Sequence changes in an antibody Fv against nitrogen regulatory protein P-II

The surface this antibody Fv covers on nitrogen regulatory protein P-II, from Mycobacterium tuberculosis, spans a short helix, neighbouring strands and nearby loops. It mixes exposed nonpolar side chains with acidic and basic ones. The structures and outcomes here are all computed, and none has been confirmed by experiment.

Target sequence: MKLITAIVKPFTLDDVKTSLEDAGVLGMTVSEIQGYGRQKGHTEVYRGAEYSVDFVPKVRIEVVVDDSIVDKVVDSIVRAARTGKIGDGKVWVSPVDTIVRVRTGERGHDAL

Starting design: VH: EVTLKESGPALVKPTQTLTLTCTFSGFSLNKLFVSVGWIRQPPGKALEWLANISHSDTKYYNPSLKNRLTISKDTSKNQVVLTMTNMDPVDTATYYCARTYLYIIDVWGQGTMVTVSS VL: DIQMTQSPSSLSASVGDRVTITCLASEDISDYLAWYQQKPGKAPKLLIYAADKLQSGVPSRFSGSGSGTDYTLTISSLQPEDFATYYCQQLYRYPATFGGGTKVEIK

Structure prediction before any mutation:
């Protein structure tokens, strides 16, 4: 099993959610995050300004899927989140060694 | 149906504190990516953003109003409250409550006119 | 703070005209931009979000374009009900900021 993690622009979230549902993904978690962007051209200014100006709102989406559909799900997220412009985000895949359904104690694929 | 309604005094004397209440329905401020905030518009002038409060109780303020603003929420009453201290005649404006979803202001209240004079 | 410079401040046009309003951000706002219409005595109404996405219920004669720092609202064929003041607004970073407005008047 794999964890798919995506960082995308907030206003693409509803499109990504729809695309994942169409791909058969039944569960996802989302987080509101702040991304650190490029500093302004005033990097040598004394400390206060640089701390307050560079965070950009983003959304983190996380889904755990079976290995057989990883590429399909990644493609679904990328298509739905793409605007073609800087800051569209990234998607990455991580292995999941252990998954347990909290309600039932089911493990592995049975926990999905 | 999403609605927001502003309430508070129509007339405030200079130096007094303004308290405005936004009562909303059709959504919950506990929902992810939702915030509620305030925008004002002096008669015949442009819109000026004042403050937002998020579902996670994160608060954002217009820095030009330097510690005059306090925003709070009561999610059990579906209310957001703005307090603005040391009112001056230049603060005379229509005050709007608005919802932000996914960083887009998508629903506005009808506004309430606040006049600051002796 | 991100400053939004809107131009023109006013314009006069006839029904059927193509109207173009521009908004310049002081830095790249990556399409975190919305356009609002406001009629006298009324609250603003969302027209365009994410720079080019049409809000539900808004007529298709309204469109948004641009990227980076330069954004445009276009009304392809002006109608009598489109005489209003228009505002751009960014929420790429707090504080949220609005343009100065563009008043569209009947010629």
């Amino acid at each position: 099993m794999k964890l798919i993690t995506a960082i995308v622009k907030p206003f693409t979230l509803d499109d990504v959610k729809t695309s994942l549902e169409d791909a058969g993904v039944l569960g996802m978690t989302v987080s509101e995050i702040q991304g650190y962007g490029r500093q302004k051209g005033h990097t040598e200014v004394y400390r206060g300004a640089e701390y307050s100006v560079d965070f950009v709102p983003k959304v983190r989406i996380e889904v755990v899927v079976d290995d057989s559909i990883v590429d399909k799900v990644v493609d679904s997220i990328v298509r739905a989140a793409r605007t073609g412009k800087i800051g569209d985000g990234k998607v990455w895949v991580s292995p999941v060694d252990t998954i347990v359904r909290v309600r039932t104690g089911e493990r592995g694929h049975d926990a999905l | 149906e999403v609605t927001l309604k502003e309430s508070g005094p129509a007339l405030v004397k200079p130096t007094q504190t303004l308290t405005l209440t936004c009562t909303f329905s059709g959504f919950s401020l506990n929902k992810l990516f939702v915030s509620v905030g305030w925008i004002r518009q002096p008669p015949g002038k442009a819109l000026e953003w004042l403050a937002n409060i998020s579902h996670s109780d994160t608060k954002y303020y217009n820095p030009s109003l330097k510690n005059r603003l306090t925003i709070s929420k009561d999610t059990s009453k579906n209310q957001v409250v703005l307090t603005m201290t040391n009112m001056d005649p230049v603060d005379t404006a229509t005050y709007y409550c608005a919802r932000t979803y996914l960083y887009i202001i998508d629903v506005w209240g009808q506004g309430t006119m606040v006049t600051v004079s002796s | 703070d991100i400053q939004m410079t809107q131009s023109p401040s006013s314009l006069s046009a006839s029904v059927g005209d193509r109207v173009t309003i521009t908004c310049l951000a002081s830095e790249d706002i990556s399409d975190y931009l919305a356009w609002y219409q406001q009629k006298p005595g009324k609250a603003p109404k969302l027209l365009i979000y994410a720079a080019d996405k049409l809000q539900s219920g808004v007529p298709s004669r309204f469109s948004g374009s641009g990227s980076g720092t330069d954004y445009t609202l276009t009304i392809s064929s002006l109608q009598p009900e489109d005489f209003a003041t228009y505002y751009c607004q960014q929420l790429y970073r707090y504080p949220a900021t609005f343009g100065g407005g563009t008043k569209v008047e009947i010629k």

Numbering runs sequentially along each chain. Binder residues carry the label VH or VL, and unlabelled residues belong to the target. Each trial is made on the running best and compared with it.

Trial 1 combines VH N30S with VL Y92I. VH Asn30 has no stable target contact, while VL Tyr92 rests against Val56. The pair comes out far ahead in the prediction and becomes the running best. VH Ser30 makes no lasting contact either, and VL Ile92 still meets Val56, but VL Tyr32 now joins it there and VH Tyr101 gains a hydrogen bond to Asp14. The smaller isoleucine may let nearby side chains settle, though neither substitution can be credited alone.

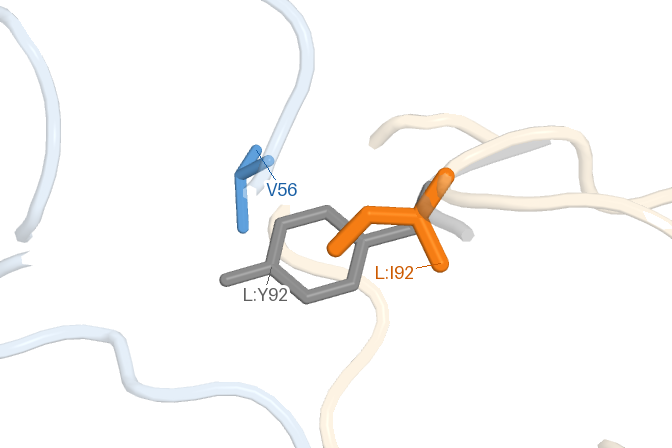
VL Y92I beside Val56, with the old side chain gray, the new one orange and the target residue blue. Here and below, any dashes link polar atoms that lie close in one sampled model; the discussion ignores those that don't recur across predictions.

Trial 2 makes VL I92Q/R93K in CDR-L3, where the isoleucine touches Val56 and the arginine lies against Asp54 in a salt bridge. Predicted affinity is lower. VL Gln92 still reaches Val56 and VL Lys93 keeps the bridge, but VL Tyr32 loses its packing against Val56 and Pro57. Looser nonpolar contact may be the cost, with either substitution responsible.

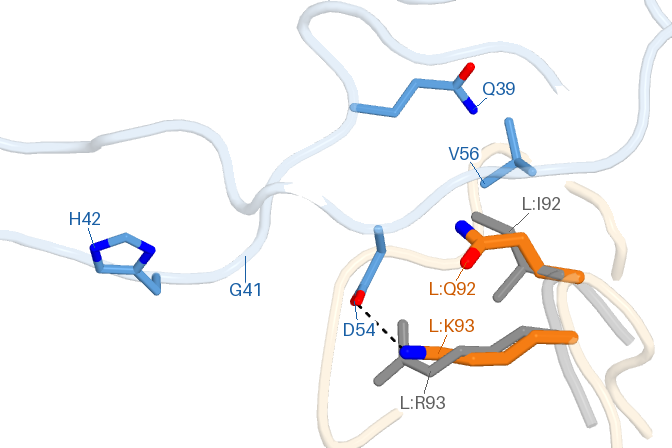
VL I92Q/R93K, shown with Gln39, Asp54 and Val56.

Trial 3, VH Y103G, removes a CDR-H3 ring that contacts Pro10, Glu32 and Pro57 and hydrogen-bonds to Glu32. The variant comes out behind in the prediction. Glycine holds none of these contacts, and a new bond from VH His55 to Glu32 apparently cannot make up for them.

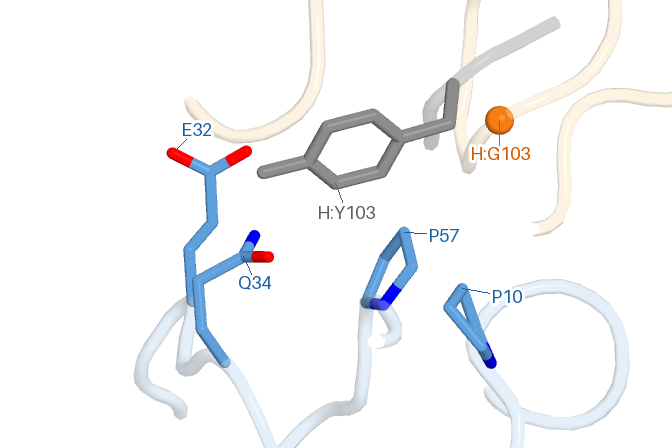
VH Y103G near Pro10, Glu32 and Pro57.

Trial 4 is VH F33H/H55N. The phenylalanine sits against Leu13, Glu32 and Val59, and the histidine grazes Glu32. Together the substitutions lower predicted affinity. VH His33 hydrogen-bonds to Glu32 but gives up Val59, VH Asn55 stays marginal, and VH Tyr103 loses its own bond to Glu32. That exchange of partners may be unfavourable, although the two effects cannot be separated.

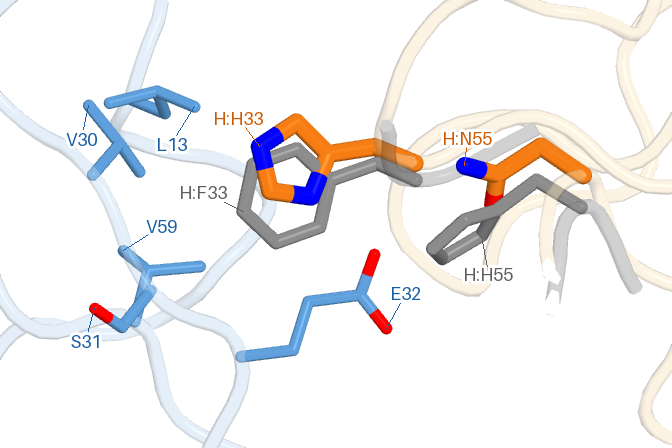
VH F33H/H55N with Leu13, Glu32 and Val59.

Trial 5 places VH S54N in CDR-H2, at a serine with no persistent target contact. It comes out slightly ahead in the prediction and is carried forward. The asparagine also leaves the target alone, so the contacts do not explain the gain.

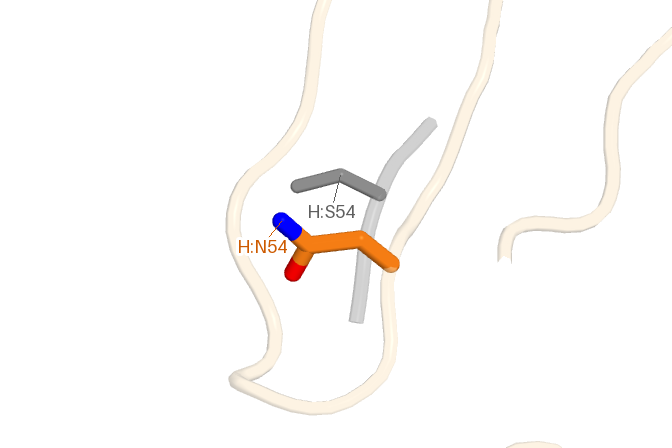
VH S54N, with no target residue near enough to draw.

Trial 6 pairs VH Y103T with VL I92Y, changing the tyrosine against Pro10, Glu32 and Pro57 and the isoleucine against Val56. The prediction puts this design behind. Its pose shifts, with VH Thr103 touching both prolines but missing Glu32, and VL Tyr92 still at Val56. The bond from VH Tyr101 to Asp14 also goes. Threonine's short reach may contribute, as may the restored VL tyrosine.

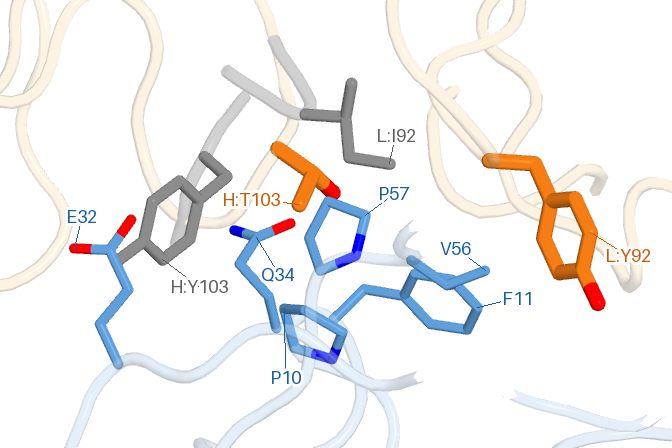
VH Y103T and VL I92Y among Pro10, Glu32, Val56 and Pro57.

Trial 7, VL D31E, lengthens a CDR-L1 side chain that forms a salt bridge with Lys85. Predicted affinity is about the same, and the running best stands. The glutamate still lies along Lys85 but pairs its charge with Lys9, probably an even trade of one lysine for another.

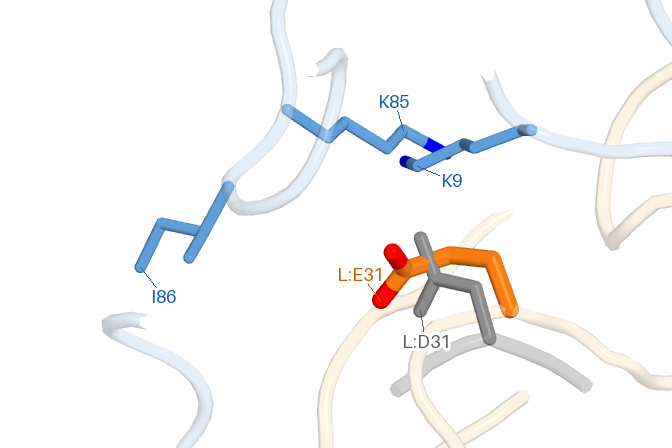
VL D31E with Lys9, Lys85 and Ile86.

In trial 8, VH Y103S puts a small hydroxyl side chain where the tyrosine spans Pro10, Glu32 and Pro57. The result is lower predicted affinity. Serine only brushes the prolines, and VH Tyr101 lets go of Asp14. A hydroxyl seems of little use without the ring that carries it out to Glu32.

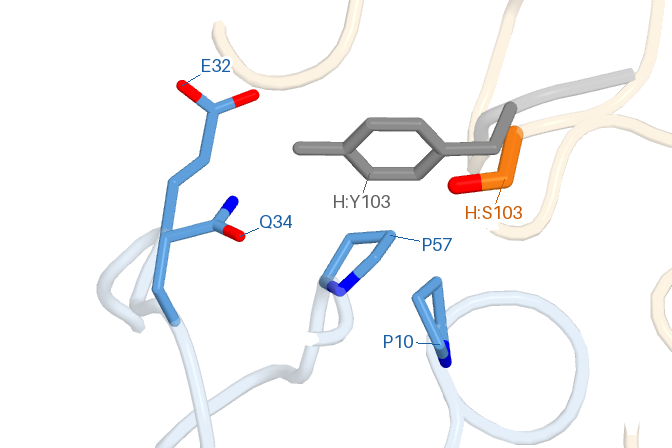
VH Y103S beside Pro10, Glu32 and Pro57.

Trial 9 applies VH Y103G to the design that now carries VH Asn54, again taking the ring away from Glu32 and both prolines. It comes out far behind in the prediction. Glycine has no lasting contact, even as VH Leu32, VH Phe33 and VH His55 add contacts with Glu32. Lost proline packing is a likely cause, though the contacts do not explain why the drop exceeds that in trial 3.

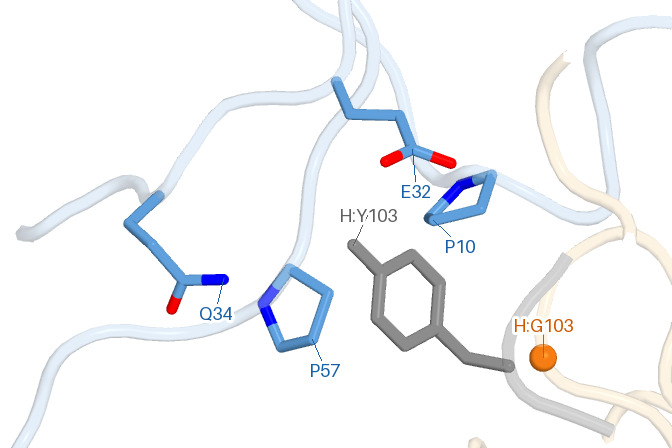
VH Y103G with Pro10, Glu32, Gln34 and Pro57.

Trial 10, VH Y103P, replaces the same tyrosine at Pro10, Glu32 and Pro57 with proline. Predicted affinity is far lower. The new residue reaches only Pro10, the pose changes, and VH Leu102 moves from Pro10 and Leu13 to Glu32 and Pro57. Proline's constrained backbone may reshape the loop, adding to the loss of the aromatic ring.

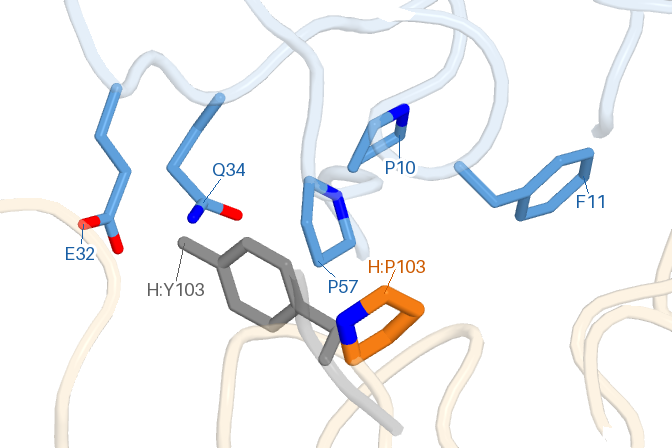
VH Y103P near Pro10, Phe11, Glu32 and Pro57.

Trial 11 makes VH F33G in CDR-H1, where the phenylalanine covers Leu13, Val30, Glu32 and Val59. The prediction is roughly level, so the phenylalanine stays. The glycine backbone hydrogen-bonds to Glu32, as does VH His55, and VH Leu32 settles against Ser31 and Glu32. These contacts may offset the missing ring.

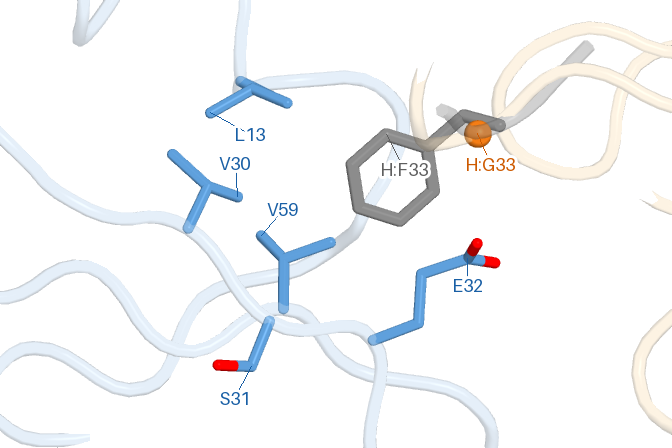
VH F33G with Leu13, Val30, Glu32 and Val59.

Trial 12, VL Y32V, changes a tyrosine that touches Pro10, Val56 and Pro57 and hydrogen-bonds to the Pro57 backbone. Predicted affinity hardly moves, and the substitution is not kept. Valine makes no stable contact, but VL Asp28 picks up Lys40 and Gly41, which may compensate.

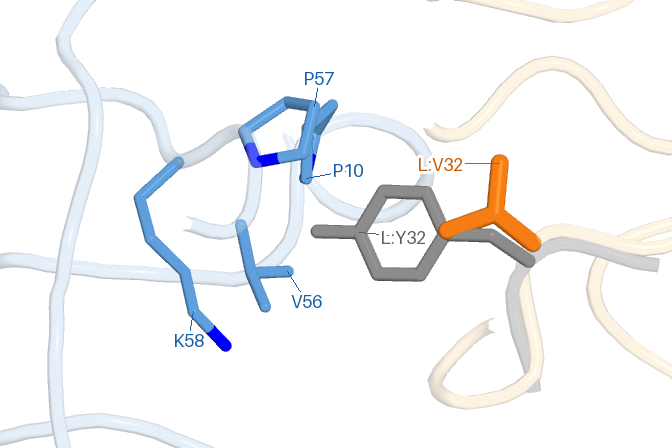
VL Y32V alongside Pro10, Val56 and Pro57.

Trial 13 is VL D31S, removing the charge that pairs with Lys85. The variant about ties with the running best in the prediction and is set aside. Serine hydrogen-bonds to Lys85, and VL Arg93 gains contact with Ser52. Together with trial 7, this suggests that this particular salt bridge is replaceable.

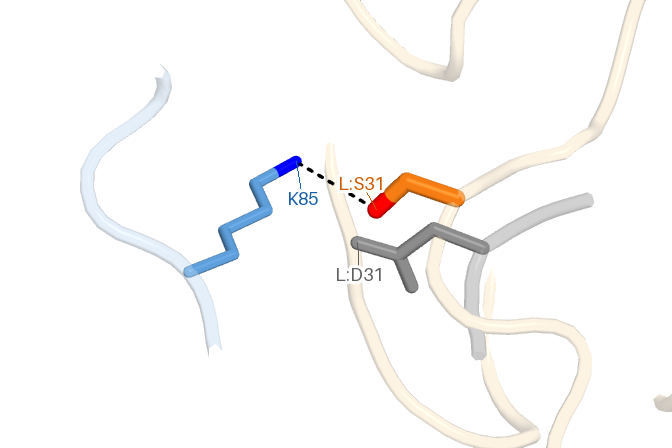
VL D31S next to Lys85.

Trial 14, VH L102N, puts an amide in place of the CDR-H3 leucine resting on Pro10 and Leu13. It comes out behind in the prediction. Asparagine stays against Pro10 and hydrogen-bonds to its backbone, but loses Leu13. On this nonpolar patch, the bond probably does not repay the cost of stripping water from an amide.

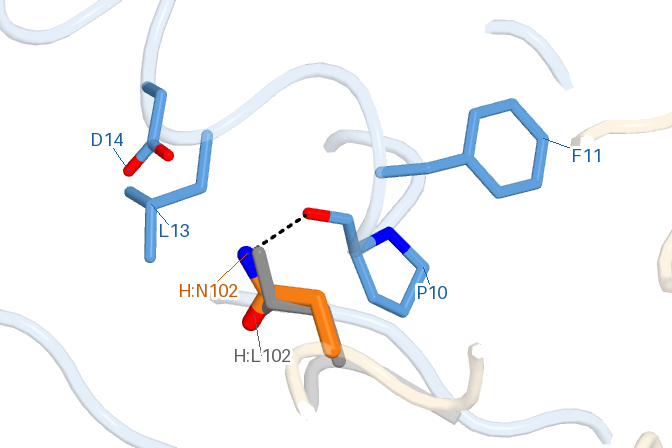
VH L102N with Pro10, Leu13 and Asp14.

Trial 15 introduces VH H55Y at the histidine that only skims Glu32. Predicted affinity is slightly higher, making this the running best. The tyrosine hydrogen-bonds to Glu32, while VL Arg93 gains packing against Asp54 and VH Leu32 leaves Val30. Tyrosine's longer reach plausibly places a donor more comfortably at the carboxylate.

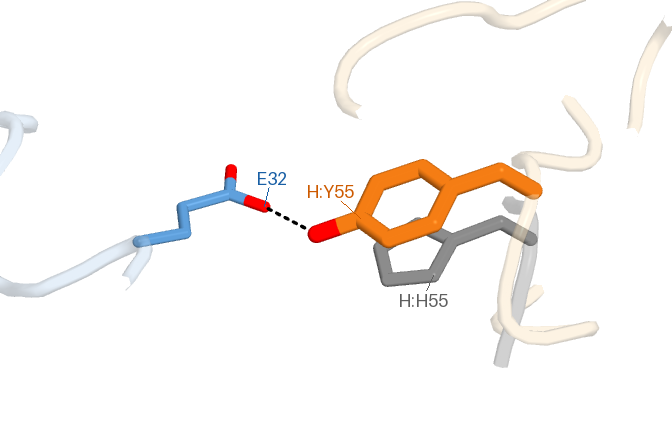
VH H55Y beside Glu32.

Trial 16, VL S30D, adds a charge where serine hydrogen-bonds to Gln39. Predicted affinity is essentially unchanged, and the serine remains. Aspartate makes only glancing contacts, including with Lys9, Gln39 and Lys58, while VL Glu27 gains a salt bridge to Lys40 and VL Lys53 loses Phe11. The gains and losses appear to cancel.

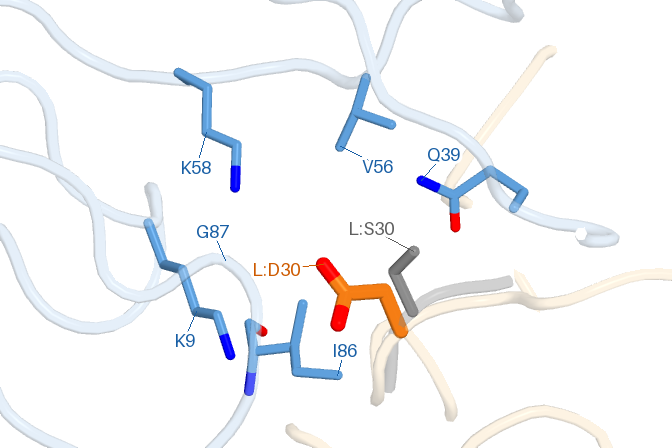
VL S30D with Lys9, Gln39 and Lys58.

The overall best is the design from trial 15, carrying VH N30S/S54N/H55Y and VL Y92I. It comes out far ahead of the start in the prediction, and its interface is modelled with moderate confidence.

Final design: VH: EVTLKESGPALVKPTQTLTLTCTFSGFSLSKLFVSVGWIRQPPGKALEWLANINYSDTKYYNPSLKNRLTISKDTSKNQVVLTMTNMDPVDTATYYCARTYLYIIDVWGQGTMVTVSS VL: DIQMTQSPSSLSASVGDRVTITCLASEDISDYLAWYQQKPGKAPKLLIYAADKLQSGVPSRFSGSGSGTDYTLTISSLQPEDFATYYCQQLIRYPATFGGGTKVEIK

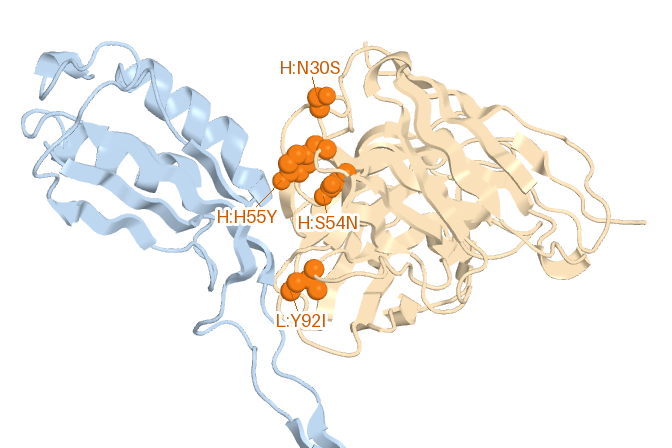
The whole final complex, with the target pale blue, the binder pale orange and the side chains that differ from the start as orange spheres.

Against this target, the predictions favor an interface carried by CDR-H3. VH position 103 wants a tyrosine that covers Pro10 and Pro57 while bonding to Glu32, and VH position 102 wants a nonpolar side chain such as leucine against Pro10 and Leu13. Next to them, VH Tyr101 bonds to Asp14, though it is never varied. The predictions also favor VL Ile92 at Val56 together with VH Ser30, and more mildly VH Asn54 and a tyrosine at VH position 55 to reach Glu32.

VH position 33 and VL positions 30 to 32 tolerate the single substitutions tried, so an extensive contact need not be an essential one. The changes to avoid are glycine, serine or proline at VH position 103, a polar amide at VH position 102, and the combinations VL I92Q/R93K, VH F33H/H55N, and VH Y103T with VL I92Y.